# Antibody Fv designs against excinuclease ABC subunit C

The target was excinuclease ABC subunit C from Ignavibacteriota, possibly a single domain of it.

Target sequence: METFFTYIIFSPSKNRFYVGSTNDIQRRLNEHNSGQTKSTRPGKPWNLVFLKEFSSKSEAMKLEIKIKKRGIKRFLNDIQPG

Starting Fv, numbered sequentially along each chain: VH: EVQLVESGGGLVQPGKSLKLSCEASGFTVGEFVMHWVRQAPGRGLESVAYIKAGSSKTKYADAVKGRFTVSRDNAKNLLFLQMNILKSEDTAMYYCARQQFFIDYWGQGTMVTVSS VL: DIQMTQSPSSLPASLGDRVTINCQASQDIGYQVNWYQQKPGKAPKLLIYYRLFLADGVPSRFSGSGSGRDSSFTISSLESEDIGSYYCQQTLSSPVTFGPGTKLEIK

A model of the two together, with the target as the first chain:
Amino acid sequence: METFFTYIIFSPSKNRFYVGSTNDIQRRLNEHNSGQTKSTRPGKPWNLVFLKEFSSKSEAMKLEIKIKKRGIKRFLNDIQPG
Amino acid sequence: EVQLVESGGGLVQPGKSLKLSCEASGFTVGEFVMHWVRQAPGRGLESVAYIKAGSSKTKYADAVKGRFTVSRDNAKNLLFLQMNILKSEDTAMYYCARQQFFIDYWGQGTMVTVSS
Amino acid sequence: DIQMTQSPSSLPASLGDRVTINCQASQDIGYQVNWYQQKPGKAPKLLIYYRLFLADGVPSRFSGSGSGRDSSFTISSLESEDIGSYYCQQTLSSPVTFGPGTKLEIK
């Protein structure tokens, strides 16, 4: 059974967020933090701050798009525990 | 540097009230979810209450609903826990905690003892 | 509310041992599991978040694992500074809840 993820990472040094989707969150976080992703390289190290799993790639990508459209920080404020 | 300092604990009789304070430094208390978590002597951690970032919305554990009120003063950077109708079961160390994404900073706690 | 259990409740171990603490939720909680360390007389400290990931400044001898309802916390080689109590926490639903704790002691 294959799982897919929507995730948000945060750079303390750049005070910036990045959102993506993947089928392997541990590998993907390692790629960001080893500088293998051009857009996130300047903000190393990155911390995982949101993770949602799905059974389909399309649902993970739909949430990624929703987060991008909403604005990452605004989305994170929307989902505060409660 | 983030710091949280609780105060206002002490010995109190059952049925009485006590107000705890938490002074925050290194961040603005209104911008974070703030928690009260307690620990009875020799026992584990128990969530008591929290107040959401950027709002006055609050949540309470069932054991304290109707008796405890969490609030904050953003201008003074303070978090409060008003505890009414105290019971012996409320005896615990009370911690103030900050949540950015996860609870990442805790104070040292203030002890509340409810005893006749 | 989601109930959390932990085993063992007390764990005597020797320096250099590999120790494992288990935590079980009353329902599937996905990755919504954190682990905290509380040294004697001190406030709790976050060690592991989202079941698997080390918090900043946490030594690599600590790790998390598991799936579904079941999470495990492991110290690969016990050091004297690791004495204390360890708590899992679910963050899937309000109220967030902690496990009852595991007291780790040096034999």

All structures and outcomes were computational predictions, and none was confirmed by experiment.

## Contacts along the target strand at Leu48 to Glu53

Design 1 combined VH Phe102Val with VL Gly30Arg/Tyr50Ile, and the predicted effect on affinity was severely detrimental. VL Tyr50 had lain across target Leu48, Val49, Phe50 and Leu51, whereas VH Phe102 only grazed this strand and VL Gly30 had no stable partner. The mutant could not be placed reliably on the target. Losing the broad tyrosine ring was a plausible cause, although it was not tested alone.

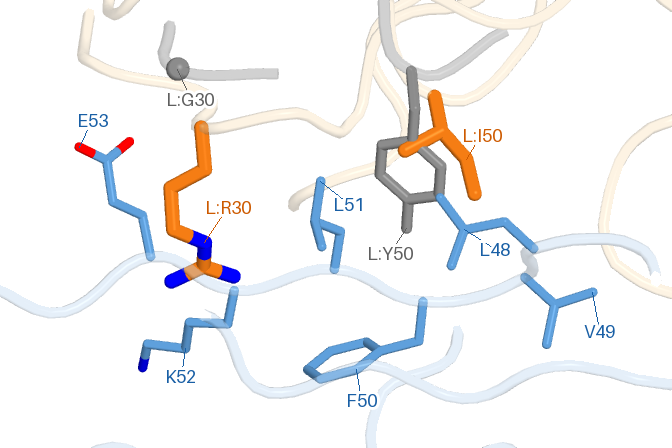
VL Gly30Arg/Tyr50Ile beside target Leu48 to Glu53, with old side chains in gray, new ones in orange and target residues in blue. These views use one predicted model apiece and draw its polar contacts as dashes; the discussion ignores those that don't recur across predictions.

In design 2, VH Phe102Asn moved predicted binding essentially nowhere. The phenylalanine had brushed target Leu48 and Val49, and the asparagine made no lasting contact. This CDR-H3 ring therefore appeared to contribute little, and the starting Fv was retained.

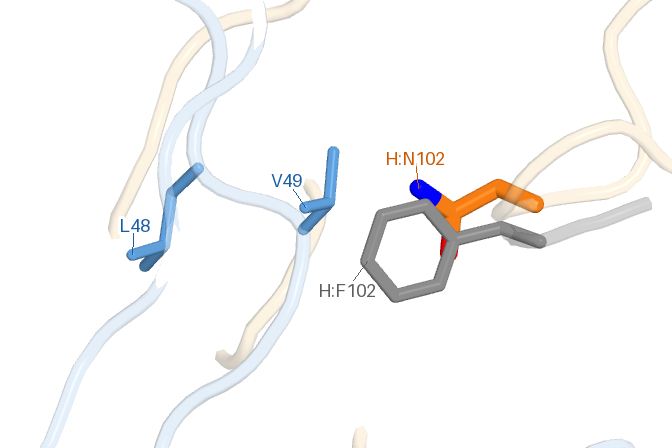
VH Phe102Asn near target Leu48 and Val49.

With VL Tyr31Val/Asp56Tyr/Ser94Leu, design 3 was predicted to hold the target about as firmly as the starting Fv. VL Val31 kept target Leu51 but exchanged Phe5 for Glu53, VL Leu94 met target Pro81 instead of Gly82, and VL Tyr56 found no steady partner. VL Gln32 gained a hydrogen bond to the target Leu51 backbone, while VH Phe101 lost target Phe10. Gains and losses may have cancelled, and the mutations were not kept.

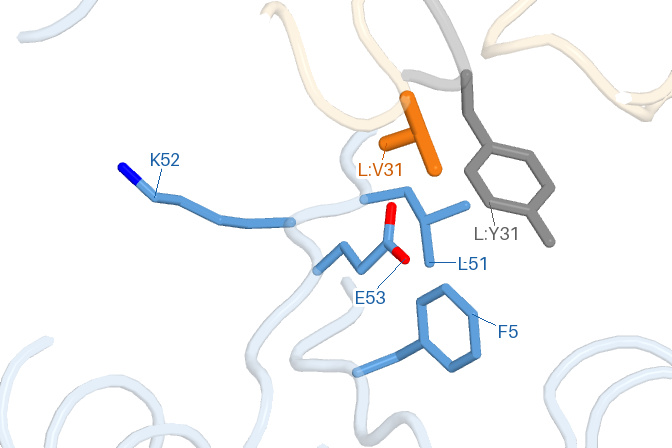
VL Tyr31Val with target Phe5, Leu51, Lys52 and Glu53.

Engineering VH Val33His/Phe101Met into design 4 made the Fv a far looser predicted partner. VH Val33 had rested against target Gln80, and VH Phe101 against the hydrophobic cluster of target Phe10, Phe17 and Val49. No dependable binding mode emerged afterward. A flexible methionine may have substituted poorly for a ring among aromatic neighbours, or the larger histidine may have crowded target Gln80.

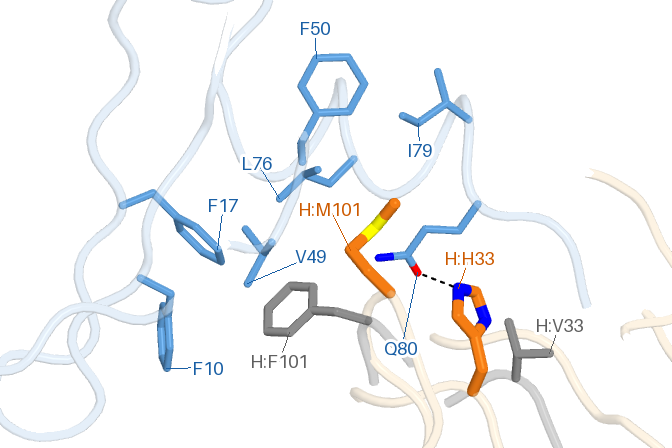
VH Val33His/Phe101Met with target Phe10, Phe17, Val49 and Gln80.

For design 5, VL Tyr31Ser/Gln32Ile/Tyr49Ser, predicted affinity was heavily compromised. VL Tyr31 had covered target Phe5 and Leu51, and VL Gln32 had skimmed the latter. The framework residue VL Tyr49 had both contacted target Leu48 and hydrogen-bonded to its backbone. The new complex was too uncertain to interpret, but serines would probably leave much of this nonpolar surface uncovered.

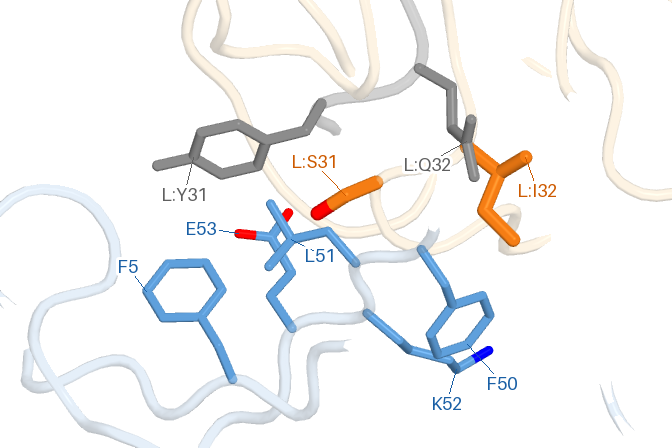
VL Tyr31Ser/Gln32Ile with target Phe5 and Phe50 to Glu53.

## The target C terminus and the helix around Gln26

Design 6 carried VH Tyr50Phe, with no appreciable effect on affinity expected. Removing the hydroxyl eliminated hydrogen bonds to the backbone of target Pro81 and Gly82, leaving the ring against Gly82 alone. The backbone bond from VH Ala53 to target Gln80 also disappeared. These bonds apparently offered little net benefit, and the starting Fv remained the best design so far.

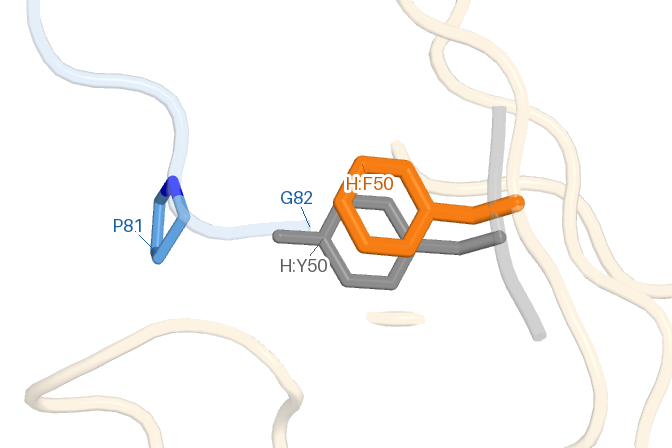
VH Tyr50Phe beside target Pro81 and Gly82.

In design 7, VH Tyr50His with VL Val96Tyr pushed predicted binding upward. VH His50 gave up target Gly82 but still touched Pro81 and bonded to its backbone. VL Tyr96 reached that proline, which the valine had not, and VH Val33 also met it. Aromatic faces pair well with proline rings, so better enclosure was a reasonable explanation, although neither mutation was isolated. Both were carried forward.

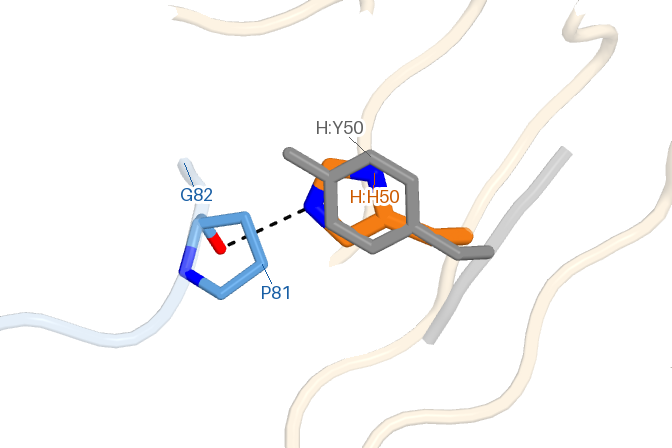
VH Tyr50His beside target Pro81 and Gly82.

With VL Phe53Arg, design 8 was modelled as holding the target less firmly than design 7. The phenylalanine had nestled among target Ile25, Gln26 and Leu29 of the helix and Leu48 of the strand. Arginine kept the leucines and hydrogen-bonded to Gln26 but lost Ile25. The polar bond seemingly did not repay the loss of a ring on this largely hydrophobic patch.

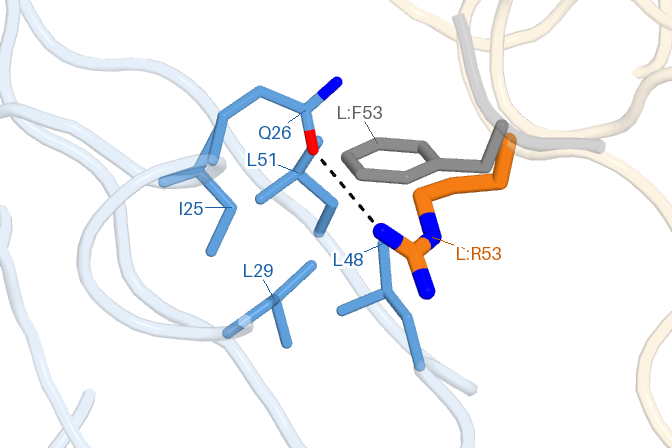
VL Phe53Arg with target Ile25, Gln26, Leu29 and Leu48.

Once VH Lys52Met/Gln99Leu/Phe101Ile was introduced in design 9, the Fv was expected to be a much looser partner. VH Lys52 had lain along target Gln80 and Gly82, VH Gln99 against target Pro81, and VH Phe101 against target Phe17 and Val49. No convincing arrangement was found for the mutant. As in design 4, the ring at VH 101 was removed, which suggested a shared cause without establishing one.

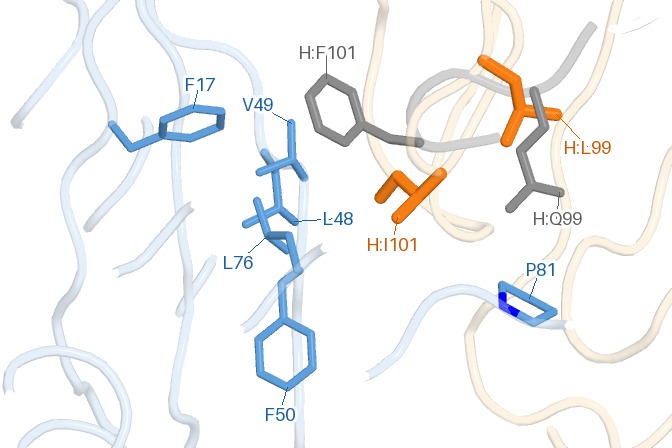
VH Gln99Leu/Phe101Ile with target Phe17, Val49 and Pro81.

Predicted affinity for design 10, VH His50Val, was improved. Valine stayed against target Pro81 without the histidine's hydrogen bond, and VH Lys52 gained a bond to the target Asn77 backbone. The improvement came even though VL Leu52 left target Gln26 and VL Asp28 approached the like-charged target Glu53. A compact nonpolar residue may have better suited a proline already flanked by VL Tyr96. The mutation was kept.

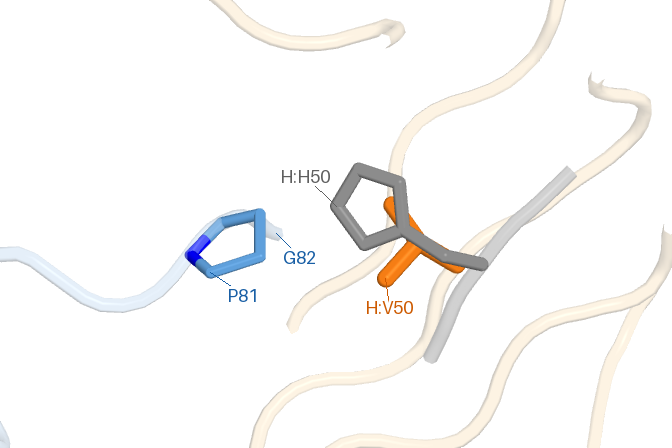
VH His50Val beside target Pro81 and Gly82.

## The target aromatic cluster and the interface rim

Design 11 introduced VH Gln100Glu/Phe101Tyr, and the computed effect on affinity was detrimental. VH Tyr101 retained target Val49 but lost Phe10 and Phe17, while VH 100 had no stable contact in either form. At the target tail, VH Val33 and Val50 released Pro81, and VH Lys52 moved its bond from Asn77 to Gln80. New contacts from VH His35 and Gln99 to the tail apparently did not offset the lost nonpolar packing.

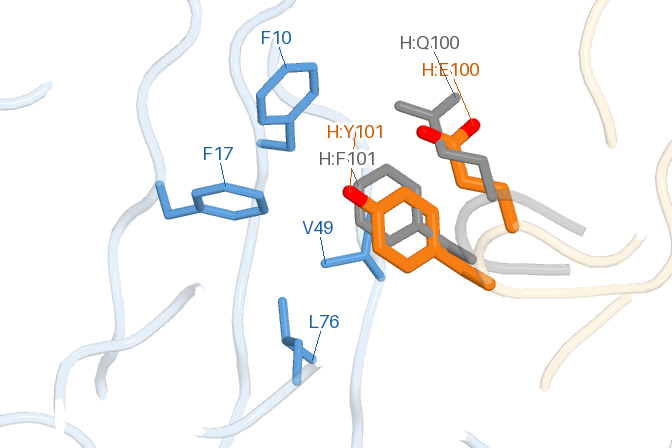
VH Gln100Glu/Phe101Tyr with target Phe10, Phe17, Val49 and Leu76.

In design 12, VH Phe101Tyr with VL Val33Leu/Leu92Glu raised predicted binding above that of design 10. VL Glu92 formed a salt bridge with target Lys52 where leucine had lacked a partner, and VL Gln32 bonded to the target Leu51 backbone. VH Tyr101 held target Phe17 and Val49 without Phe10, and VL 33 remained out of steady contact. Because the tyrosine also occurred in the weaker design 11, the salt bridge was the likelier, though unproven, source of the gain. All three mutations were carried forward.

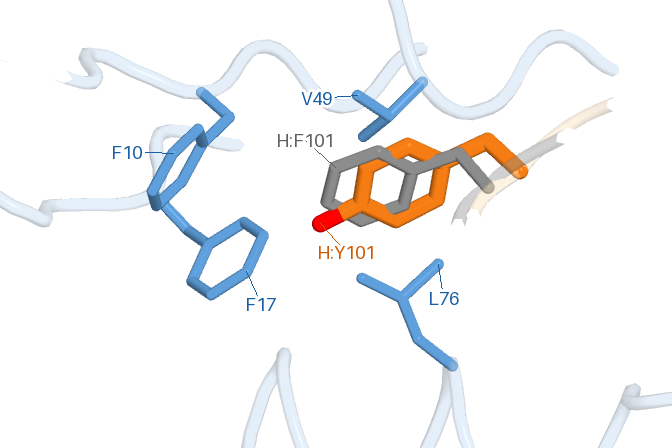
VH Phe101Tyr with target Phe10, Phe17, Val49 and Leu76.

With VL Leu52Ser/Pro95Met, design 13 was predicted to grip the target more firmly and became the best design so far. VL Leu52 had only grazed target Gln26, and neither new residue made a persistent contact, so local contacts did not explain the result. Elsewhere, VH Val50 and Lys52 reached target Gly82, VH Lys52 bonded to the target Gln80 backbone, and VL Tyr50 lost target Leu48. Replacing the proline may have let CDR-L3 and its neighbours settle differently around the tail.

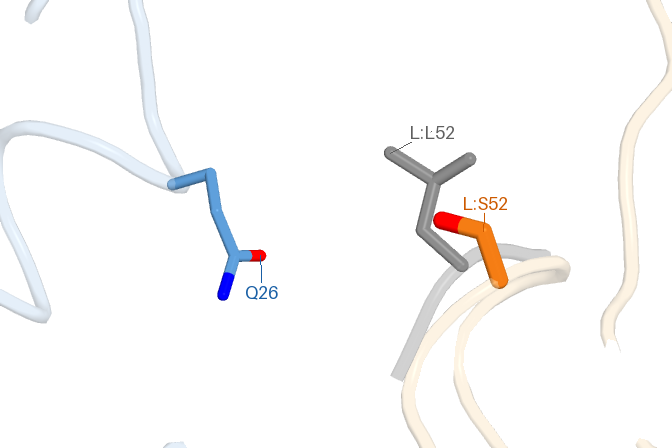
VL Leu52Ser near target Gln26.

## Residues facing target Pro81 and Leu48

Building VL Tyr96Phe into design 14 gave a looser predicted partner. The ring still met target Pro81, but VH Val50 lost target Gly82, and VH Lys52 and Lys59 lost their bonds to the backbone of target Gln80 and Gly82, respectively. VL Tyr50 regained target Leu48. The hydroxyl had shown no hydrogen bond to the target, so it may have acted indirectly by organising the pocket.

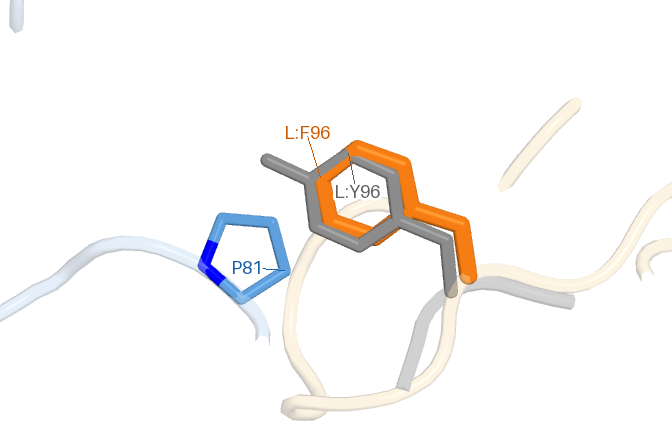
VL Tyr96Phe beside target Pro81.

Modelled affinity for design 15, VL Tyr49Trp, was severely compromised. Both residues lay against target Leu48, and the contacts did not account for the difference. The bulkier indole may have fitted poorly at this framework position beside CDR-L2.

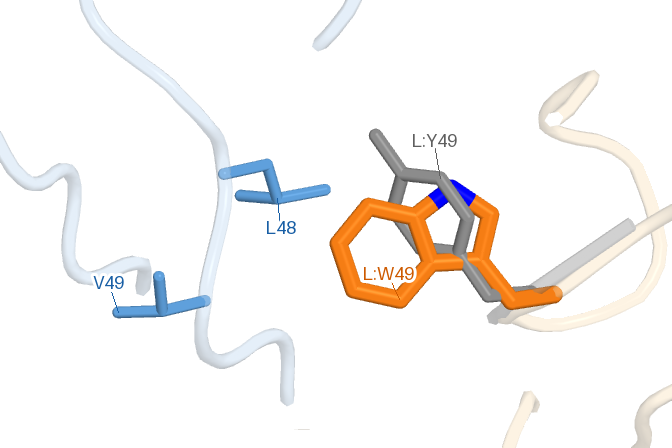
VL Tyr49Trp with target Leu48 and Val49.

Design 16 combined VH Val50Tyr/Lys52Arg with VL Ala55Lys, and the expected effect on affinity was detrimental. VH Tyr50 recovered its bonds to the backbone of target Pro81 and Gly82, and VH Arg52 bonded to target Asn77 and Pro81 instead of Gln80. VL 55 stayed uninvolved. However, VH Lys59 and VL Ser94 both lost their bonds to target Gly82, suggesting that the larger side chains had displaced the chain end.

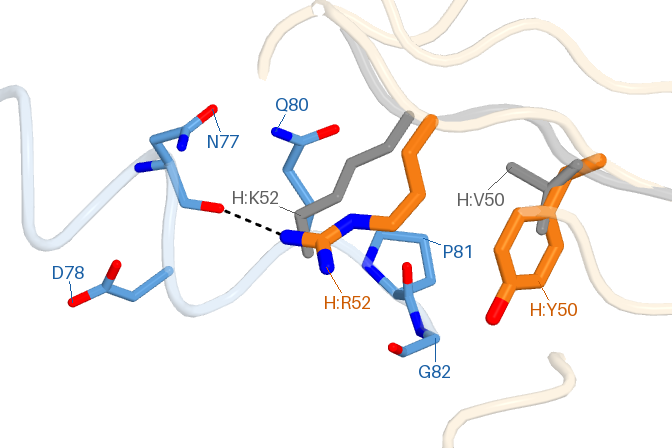
VH Val50Tyr/Lys52Arg with target Asn77, Gln80, Pro81 and Gly82.

In design 17, VH Val50Leu/Lys52Thr drove predicted binding downward. VH Leu50 kept target Pro81 and VH Thr52 kept target Gln80, but neither reached Gly82. The bonds from VH 52 and VH Lys59 to the tail backbone disappeared, and VL Phe53 left target Leu51, although VL Ser94 and Tyr50 gained some packing. Threonine may have been too short, or leucine too bulky, to preserve the arrangement.

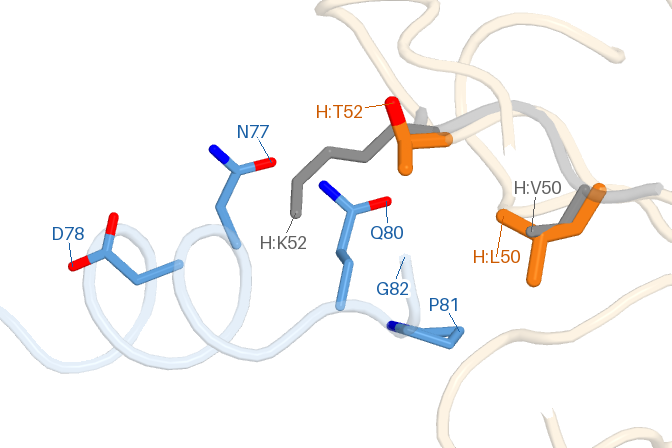
VH Val50Leu/Lys52Thr with target Asn77, Gln80, Pro81 and Gly82.

## The whole interface

Design 13 was the best overall, with far better predicted binding than the starting Fv. It carried VH Tyr50Val/Phe101Tyr and VL Val33Leu/Leu52Ser/Leu92Glu/Pro95Met/Val96Tyr.

Final Fv: VH: EVQLVESGGGLVQPGKSLKLSCEASGFTVGEFVMHWVRQAPGRGLESVAVIKAGSSKTKYADAVKGRFTVSRDNAKNLLFLQMNILKSEDTAMYYCARQQYFIDYWGQGTMVTVSS VL: DIQMTQSPSSLPASLGDRVTINCQASQDIGYQLNWYQQKPGKAPKLLIYYRSFLADGVPSRFSGSGSGRDSSFTISSLESEDIGSYYCQQTESSMYTFGPGTKLEIK

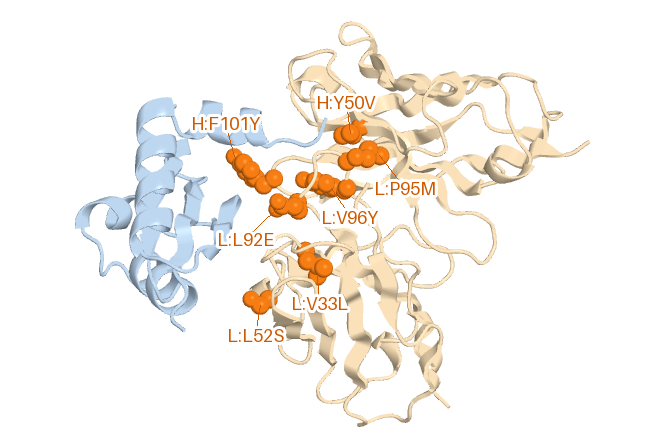
The final complex, with the target in pale blue, the binder in pale orange and side chains that differ from the start as orange spheres.

The predictions favored aromatic cover for the target's hydrophobic strand and adjoining helix, supplied by VL Tyr31, Tyr49, Tyr50 and Phe53, with phenylalanine or tyrosine at VH 101 against target Phe17 and Val49. Valine was tolerated at VL 31 in one combination. Polar support came from VL Gln32 and Tyr50 bonding to the strand backbone and from the acidic VL Glu92 facing target Lys52.

At the target's C terminus, they favored a pocket around Pro81 formed by compact VH Val33 and Val50, VH Gln99, and VL Tyr96 with its hydroxyl intact. VH Lys52, Ala53 and Lys59 and the VL Ser94 backbone secured target Gln80 and Gly82 through hydrogen bonds.

They disfavored arginine at VL 53, tryptophan at VL 49 and phenylalanine at VL 96. Combinations that removed the ring at VH 101, VL 49 or VL 50, or that enlarged VH Val50 while replacing VH Lys52, also fared poorly. New hydrogen bonds were generally not favored when they came at the cost of hydrophobic cover or of the hold on the target's terminal glycine.